# Shaping an antibody against a carrier domain

The target is a carrier domain-containing protein from Pseudomonadota: MDIPKELSSLLNEVLSLGGRASGFVAETPLLGSIPELDSMAVVTLITAMEERFGIVVDDDDIDGETFATFGSLAAFVQDKLGA

The starting antibody Fv, with heavy (HC) and light (LC) chains each numbered sequentially: VH: EVQLVESGGGLVQPGGSLRLSCAASGFTFSDNGMNWVRQAPGKGLEWVGEIKNKADSYTTHYAESVKGRFTISRDDSKNSLYLQMNSLKTEDTAVYYCARGGGVYNPGSGEYYAFDPWGQGTTVTVSS VL: DIVMTQTPLSLSVTPGQPASISCKSSQSVLLYKIFDLLNWVLQKPGQSPQRLIYEASKRASGVPDRFSGSGSGTDFTLKISRVEAEDVGVYYCMQDLSLYTFGQGTKLEIK

This is the structural model for those sequences.
């Protein structure tokens, strides 16, 4: 599984970005820079990530660093898959 | 234009029943959770209850003050929200508003709104 | 239930002067250590309520930038930098972390 590619696809779907996430790189800022990424979007995205990647995300696993950049979100998914 | 229009208010005796309707337009009703909020004369706003969308299995929640007496339902094919009020008490006298959305746990297809918009309200008076 | 407590309950302001309203919650309204699920709603005389602020500091569409929200966790503030005549009404804070509860309201008047 190509984590960055799958995550870009998921972001496009959940946030209705129209393909914009296909160009995201590790340094691309997310939280606070993508207006579509609000509280409801984060709840939906977490559920979608659990299903797409087969991971379990506890509320205590999440903070603002998790969603700071595309790279930090991808690293979070990678970590959960290694656990 | 996004609009919510309540109807069905009126005068009813204690112990009676009344059914309110809320007609929605200008947005994809089926993607959104919906709420009822009331305001007693000269008082503040009080949340009454919610109904989630189909993705959240139409789950309902109620304020303790109305639980067991009020039932929220919706008909997505008619863009309509309903409030069935049974065993009415004088303290249920209020203007009843419907409002779109609410809560971070109500996912939709990108149309999330926390209590925006509100309808104009419909007045329920419970009096002997 | 999360109890929302507003102060003051009534406020009288000269036009052009600032106003500030406090809202305190009985427990944190913070989701994921990221989002403060605190809203501000205005009900103008004779009108239905309208949303002003969501997620503590985000202005709803069409809300003038003289309105600003701040705070985190349990302590929140709505500020109006220069009060105008159309700002009169009752301001409510509301949490949407655990169901929904409103504060008592703060009536803003022009003197």
């Amino acid at each position: 599984m190509d984590i960055p590619k799958e995550l870009s696809s998921l972001l496009n779907e959940v946030l209705s970005l129209g393909g914009r996430a296909s160009g995201f790189v590790a340094e691309t800022p997310l939280l606070g820079s993508i207006p579509e990424l609000d509280s409801m979007a984060v709840v939906t995205l977490i559920t979608a990530m659990e299903e797409r990647f087969g991971i379990v995300v506890d509320d205590d696993d999440i903070d603002g660093e998790t969603f700071a950049t595309f790279g930090s979100l991808a690293a979070f998914v990678q970590d959960k898959l290694g656990a | 234009e996004v609009q919510l229009v309540e109807s069905g208010g009126g005068l009813v005796q204690p112990g009676g029943s009344l059914r309110l309707s809320c007609a929605a337009s200008g947005f994809t009703f089926s993607d959104n959770g919906m709420n009822w909020v009331r305001q007693a004369p000269g008082k503040g706003l009080e949340w009454v209850g919610e109904i989630k969308n189909k993705a959240d299995s139409y789950t309902t929640h109620y304020a303790e003050s109305v639980k067991g007496r009020f039932t929220i339902s919706r008909d997505d094919s008619k863009n309509s929200l309903y409030l069935q009020m049974n065993s009415l008490k004088t303290e249920d006298t209020a203007v009843y508003y419907c409002a779109r959305g609410g809560g971070v746990y109500n996912p939709g297809s990108g149309e999330y709104y926390a209590f925006d918009p509100w309808g104009q309200g419909t007045t329920v008076t419970v009096s002997s | 239930d999360i109890v929302m407590t507003q102060t003051p309950l009534s406020l009288s302001v000269t036009p052009g002067q600032p106003a500030s309203i406090s809202c305190k919650s009985s427990q944190s309204v913070l989701l994921y250590k990221i989002f403060d699920l605190l809203n501000w709603v205005l009900q103008k005389p004779g009108q239905s309520p309208q949303r002003l602020i969501y997620e503590a500091s985000k202005r709803a569409s069409g809300v003038p930038d003289r309105f600003s929200g701040s705070g985190s966790g349990t302590d929140f503030t709505l500020k109006i930098s220069r009060v105008e005549a159309e700002d009169v009404g009752v301001y409510y804070c509301m949490q949407d972390l655990s169901l929904y509860t409103f504060g008592q309201g703060t009536k803003l008047e022009i003197k």

Every structure and binding outcome here is a computational prediction, not an assay result.

## CDR-H3 and the light-chain loops

Briefly, what do HC G102H/N106G and LC Y32L do for binding?

Prediction: They improve it. HC H102 reaches target M40, where glycine had no steady contact, while HC 106 stays unengaged. LC L32 keeps target D59 and I62 but gives up the tyrosine's V42, V43 and I46, and LC I34 gains target F67. Covering the hydrophobic methionine may help, though no replacement is isolated. This candidate becomes the current lead.

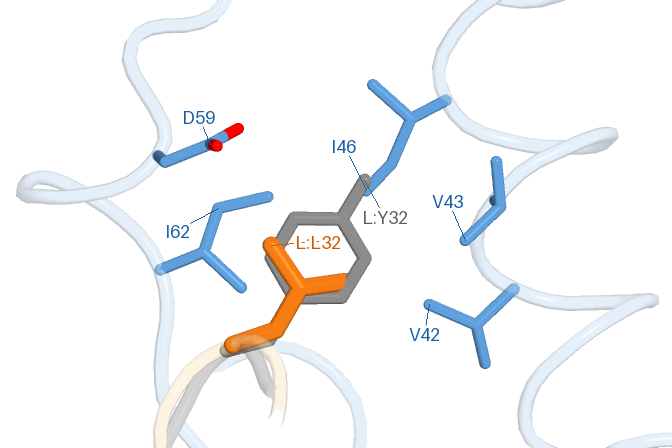
LC Y32L beside target V42, I46, D59 and I62, with the old side chain gray, the new orange and target residues blue. In every panel, a dashed line is a polar contact in that particular model; a bond that most other predictions lack is treated as absent in the text.

Does adding HC P107K/G108N and LC E55K improve binding, or is it a liability?

Prediction: It's a severe liability, and no reliable pose emerges. The HC positions only brushed target S16, but LC E55 hydrogen-bonded to the backbone and side chain of target S39. Lysine looks attractive beside the acidic target D38, yet its charged amine cannot accept hydrogen bonds, a possible cause.

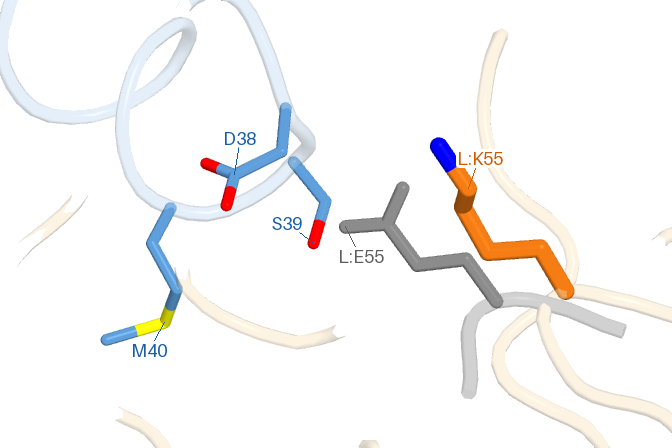
LC E55K near target D38, S39 and M40.

Does the LC L31E/F35Y candidate still hold the target as well as before?

Prediction: No, far less well, and its placement becomes uncertain. LC L31 only grazed target S39 and V43, whereas LC F35 nestled against target L31, D38, S39 and V42. Both replacements add polarity, which this partly hydrophobic surface may resist.

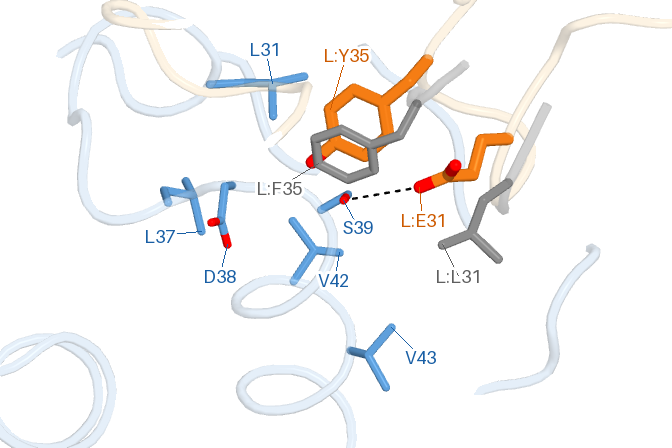
LC L31E/F35Y near target L31, D38, S39, V42 and V43.

Does LC K33M/F35Y bring stronger binding than the current lead's?

Prediction: No, binding weakens sharply, again without a dependable pose. LC K33 lay against target D63, so methionine may forfeit a charge attraction. The recurrence of F35Y also casts suspicion on its hydroxyl.

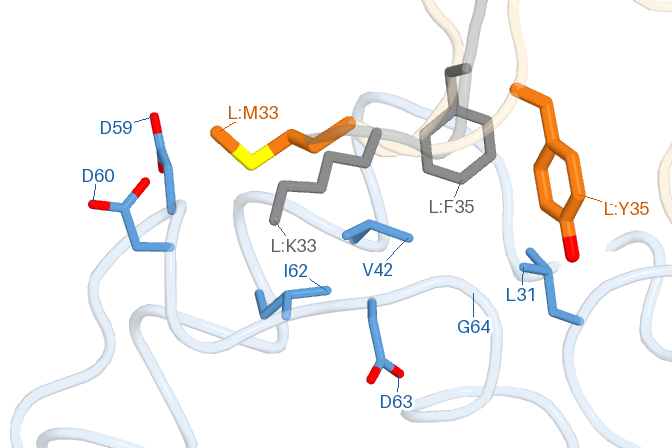
LC K33M/F35Y near target L31, V42, D60 and D63.

Briefly, what does HC Y105I/P107V/S109R do for binding?

Prediction: Essentially nothing. HC 105 loses faint contact with target V14 and T44, valine skims target S16 as proline did, and HC 109 remains unengaged. Little seems at stake in these marginal contacts, and the current lead stays.

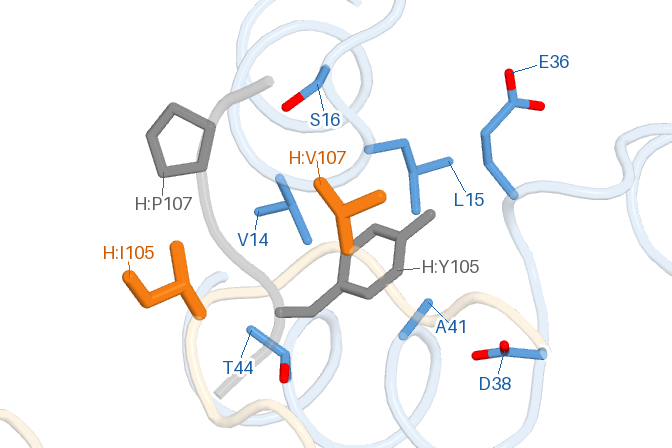
HC Y105I/P107V near target V14, S16 and T44.

Is HC P107L with LC L31T/E55H an improvement or a liability?

Prediction: A liability. LC H55 rests on target D38 without glutamate's hydrogen bonds to S39, and the other replacements touch only lightly. The pose shifts: HC E111 gains a backbone hydrogen bond to target D38, bringing like charges close, while LC L32 and K33 leave target D59 and D63. Perhaps the S39 bonds keep the light chain aligned.

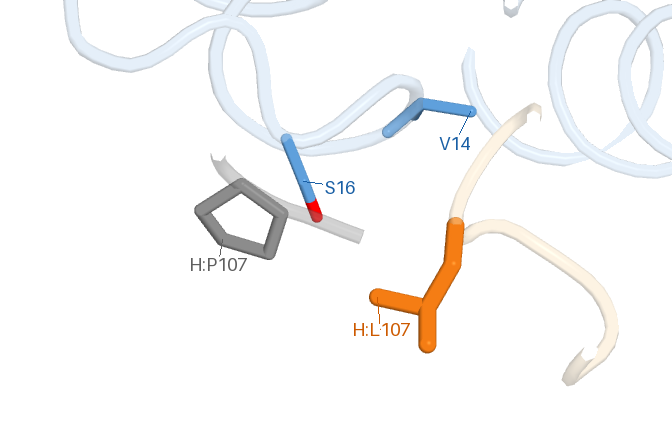
HC P107L near target V14 and S16, with the old binder overlaid on the new pose.

## The patch around target F67 and the loops nearby

With HC S109T and LC L32Y/I34T, does the antibody hold on as well?

Prediction: No, less well. The restored tyrosine regains target V42, V43 and I46, and HC 109 still has no steady partner. LC T34 hydrogen-bonds to the backbone of target G64 but loses isoleucine's contacts with target L31, D63 and F67. The new bond probably cannot repay that lost packing.

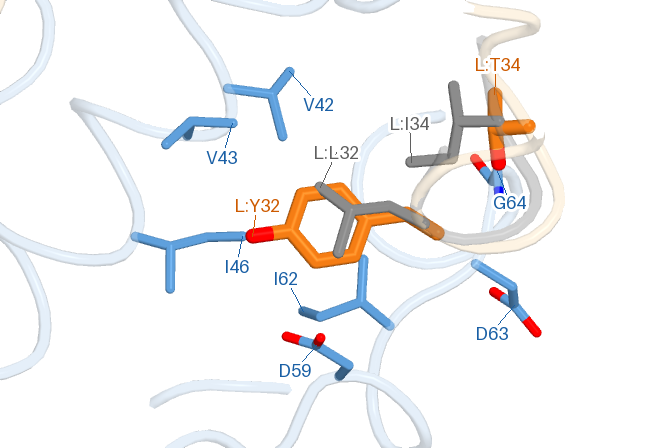
LC L32Y/I34T near target V42, I46, D63 and G64.

Do HC Y105R/Y112N and LC I34D strengthen binding?

Prediction: No, it weakens greatly, leaving no trustworthy pose. The HC tyrosines made only glancing contacts, so suspect LC D34: it puts a negative charge where isoleucine met the hydrophobic target L31 and F67, beside the acidic D63.

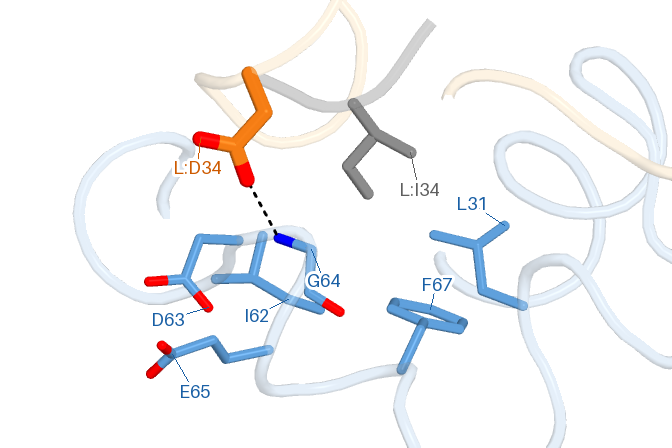
LC I34D near target L31, D63, E65 and F67.

In short, how do HC H102L/P107Q and LC L31A affect binding?

Prediction: They impair it. HC L102 still covers target M40, now joined by HC Y105. HC Q107 loses proline's light touch on target S16, and LC A31 falls short of target S39 and V43. These small losses do not clearly explain the result.

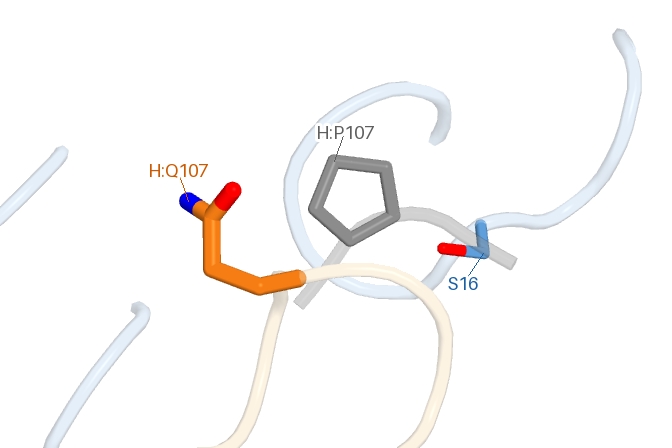
HC P107Q near target S16.

Does HC S109R/Y112P with LC I34V help binding, or hurt it?

Prediction: It hurts badly, and the complex cannot be placed reliably. HC S109R appeared in a neutral candidate, so look elsewhere. Valine may underfill isoleucine's place against target L31 and F67, and proline may distort CDR-H3 where HC Y112 skimmed target D38.

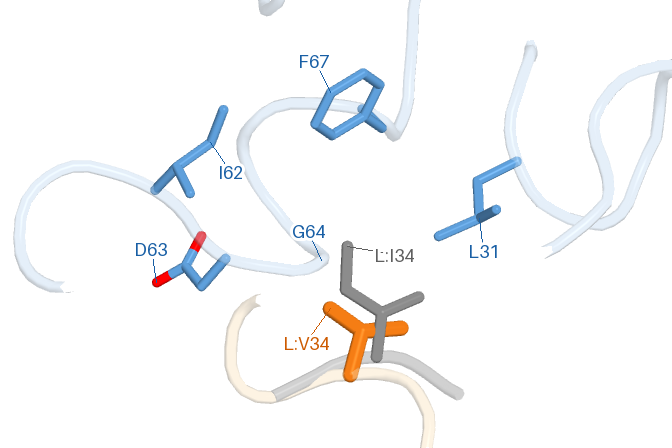
LC I34V near target L31, G64 and F67.

Does the LC L32M/F35T/K58W candidate keep its grip?

Prediction: No, it holds far less well, with no convincing pose. LC L32 lay on target D59 and I62, and LC K58 brushed target L37 and D38. Removing the LC F35 ring from target L31 and V42 seems the likeliest cost, though the effects are entangled.

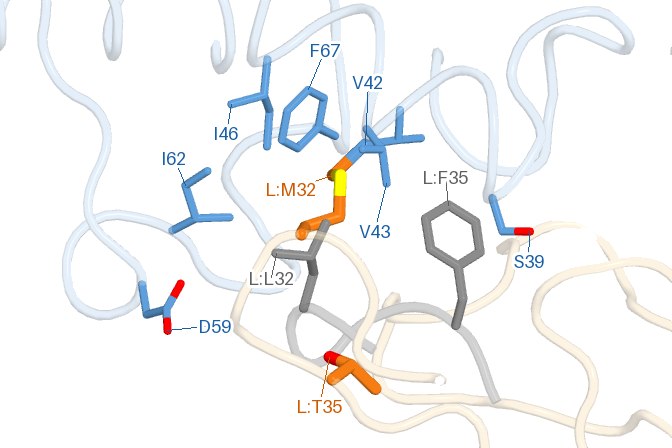
LC L32M/F35T near target S39, V42, D59 and I62.

## CDR-H3 along target S16 and D38

Does HC N53Y/Y105V/E111S bring stronger binding than the current lead's?

Prediction: Yes, stronger binding results. Where tyrosine grazed the surface, HC V105 settles against target L15, E36 and A41, its backbone hydrogen-bonding to S16. HC S111 bonds to target D38 through backbone and side chain; glutamate hardly reached it. HC 53 stays unengaged, while HC P107, HC Y112 and LC L32 gain packing on target S16, S39 and I46, respectively. Less bulk and less negative charge plausibly let the loop approach. All three replacements carry forward.

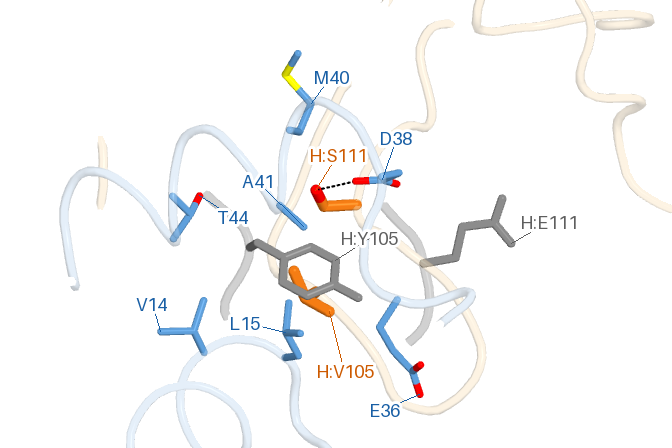
HC Y105V/E111S near target L15, E36, D38 and A41.

Briefly, what does HC S109G/A114V do for binding?

Prediction: It improves it. HC 109 merely shifts its light touch from target P35 and E36 to E36 and D38, and HC 114 remains unengaged. However, the HC G110 backbone now bonds to target D38, HC S111 moves its side-chain bond to target S39, and HC Y112 loses its packing there. Glycine's flexibility may permit this rearrangement, or valine may act indirectly. This becomes the current lead.

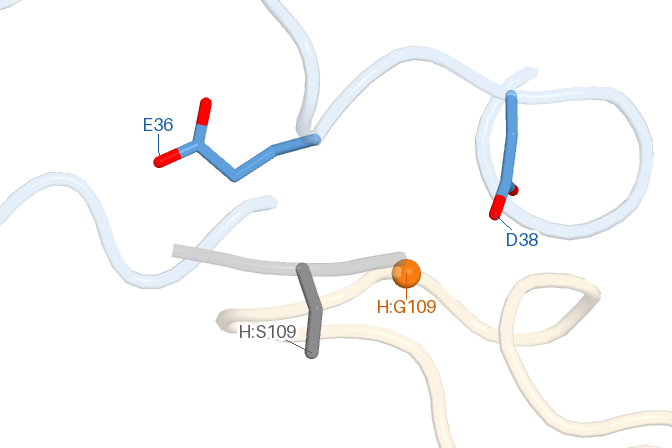
HC S109G near target E36 and D38, with the old binder overlaid on the new pose.

Is HC G106H/P107S with LC K58Q an asset or a liability?

Prediction: A liability. Serine loses proline's packing on target S16, histidine only skims the surface as glycine did, and LC Q58 drops lysine's faint contact with target D38. The glycine-proline pair may also shape a useful turn.

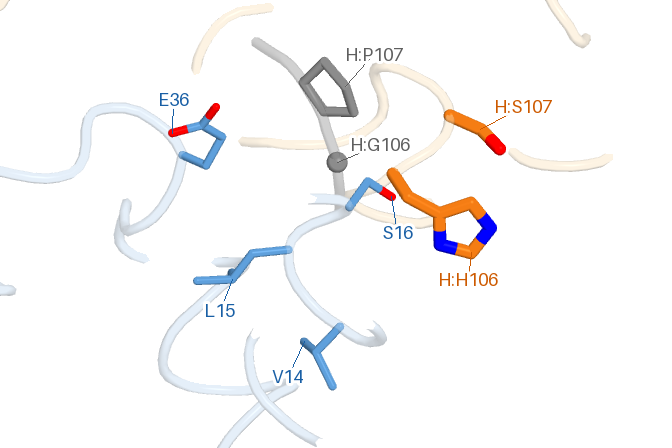
HC G106H/P107S near target V14, L15, S16 and E36.

## Around target S39 and M40

Does the candidate with HC P107V and LC F35Y hold on as well as before?

Prediction: No, far less well. LC Y35 keeps phenylalanine's contacts and even hydrogen-bonds to the backbone of target L37. But HC G110 loses its bond to target D38, and HC V107 loosens contact with target S16. Every candidate carrying F35Y fares much worse, suggesting that the hydroxyl is hard to accommodate.

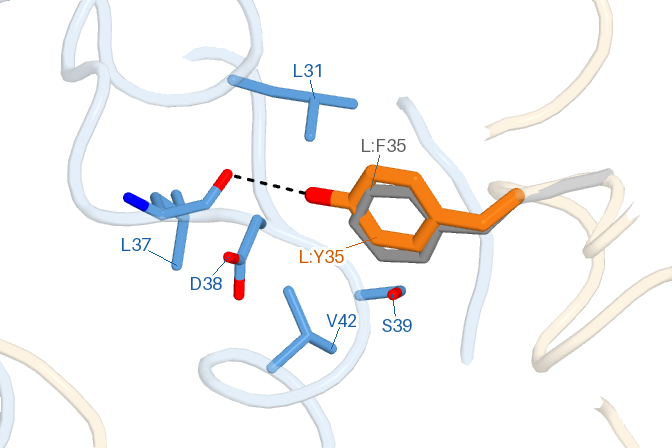
LC F35Y near target L31, L37, D38, S39 and V42.

Do HC Y112W and LC E55T produce stronger binding?

Prediction: No, binding weakens. HC 112 remains marginal near target D38, while LC T55 loses all steady contact. Glutamate's hydrogen bonds to target S39 apparently outweigh its repulsion from D38, consistent with the lysine and histidine candidates.

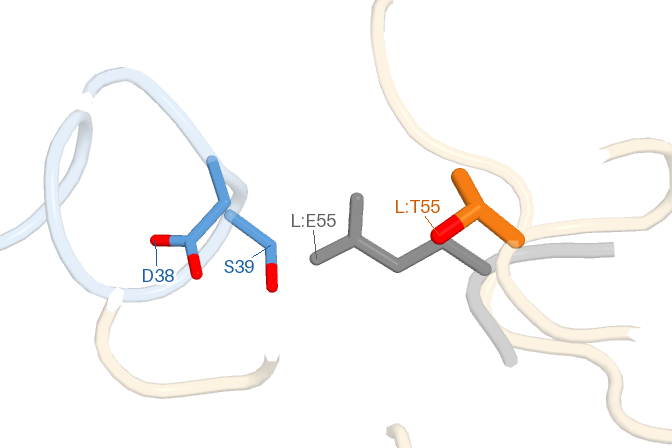
LC E55T near target D38 and S39.

In short, how do HC H102I and LC L31R affect binding?

Prediction: They impair it greatly. Isoleucine still rests on target M40, and arginine brushes target S39 and V43 as leucine did, plus M40. The contacts do not explain so large a loss.

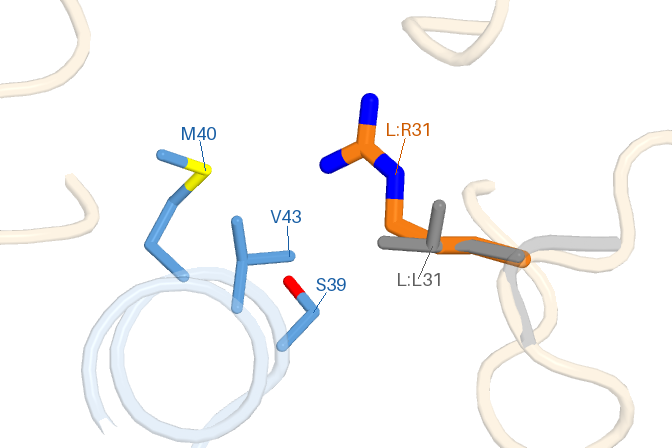
LC L31R near target S39, M40 and V43.

## The whole interface

The best design carries HC N53Y/G102H/Y105V/N106G/S109G/E111S/A114V and LC Y32L: VH: EVQLVESGGGLVQPGGSLRLSCAASGFTFSDNGMNWVRQAPGKGLEWVGEIKYKADSYTTHYAESVKGRFTISRDDSKNSLYLQMNSLKTEDTAVYYCARGHGVVGPGGGSYYVFDPWGQGTTVTVSS VL: DIVMTQTPLSLSVTPGQPASISCKSSQSVLLLKIFDLLNWVLQKPGQSPQRLIYEASKRASGVPDRFSGSGSGTDFTLKISRVEAEDVGVYYCMQDLSLYTFGQGTKLEIK

It is predicted to bind far better than the start, with moderate confidence in the modelled interface.

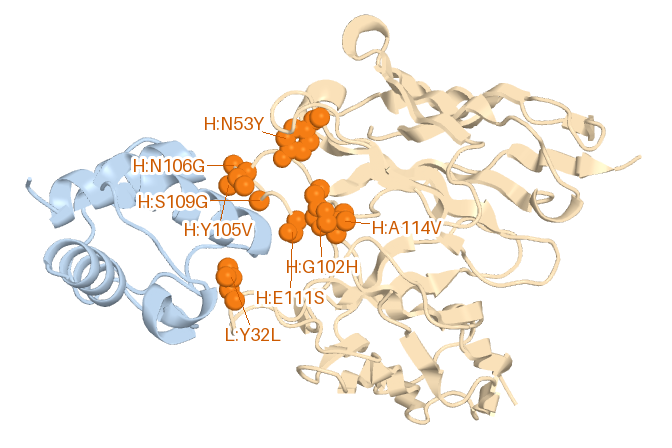
The final complex, with the target pale blue, the binder pale orange and side chains changed from the start as orange spheres.

So what does this target want? The predictions favor hydrophobic side chains at LC I34, against target L31 and F67, and LC F35, against target L31 and V42. They also favor a hydrogen-bond acceptor, LC E55, for target S39. LC L32 and K33 border this patch at target D59 and D63.

In CDR-H3, they favor a loop that can lie close: H102 on target M40, a compact V105 that ends up against target M40, A41 and T44, and P107 on target S16. Small, uncharged residues at HC 109 to 111 appear to let the backbone bond to target D38, with HC S111 also bonding to target S39 and the M40 backbone.

Since replacements always come in groups, individual roles remain inferences. Still, the predictions argue against shrinking LC I34 or making it polar, adding a hydroxyl at LC F35, trading away LC E55 to relieve repulsion, and replacing LC L31, however slight its contacts look.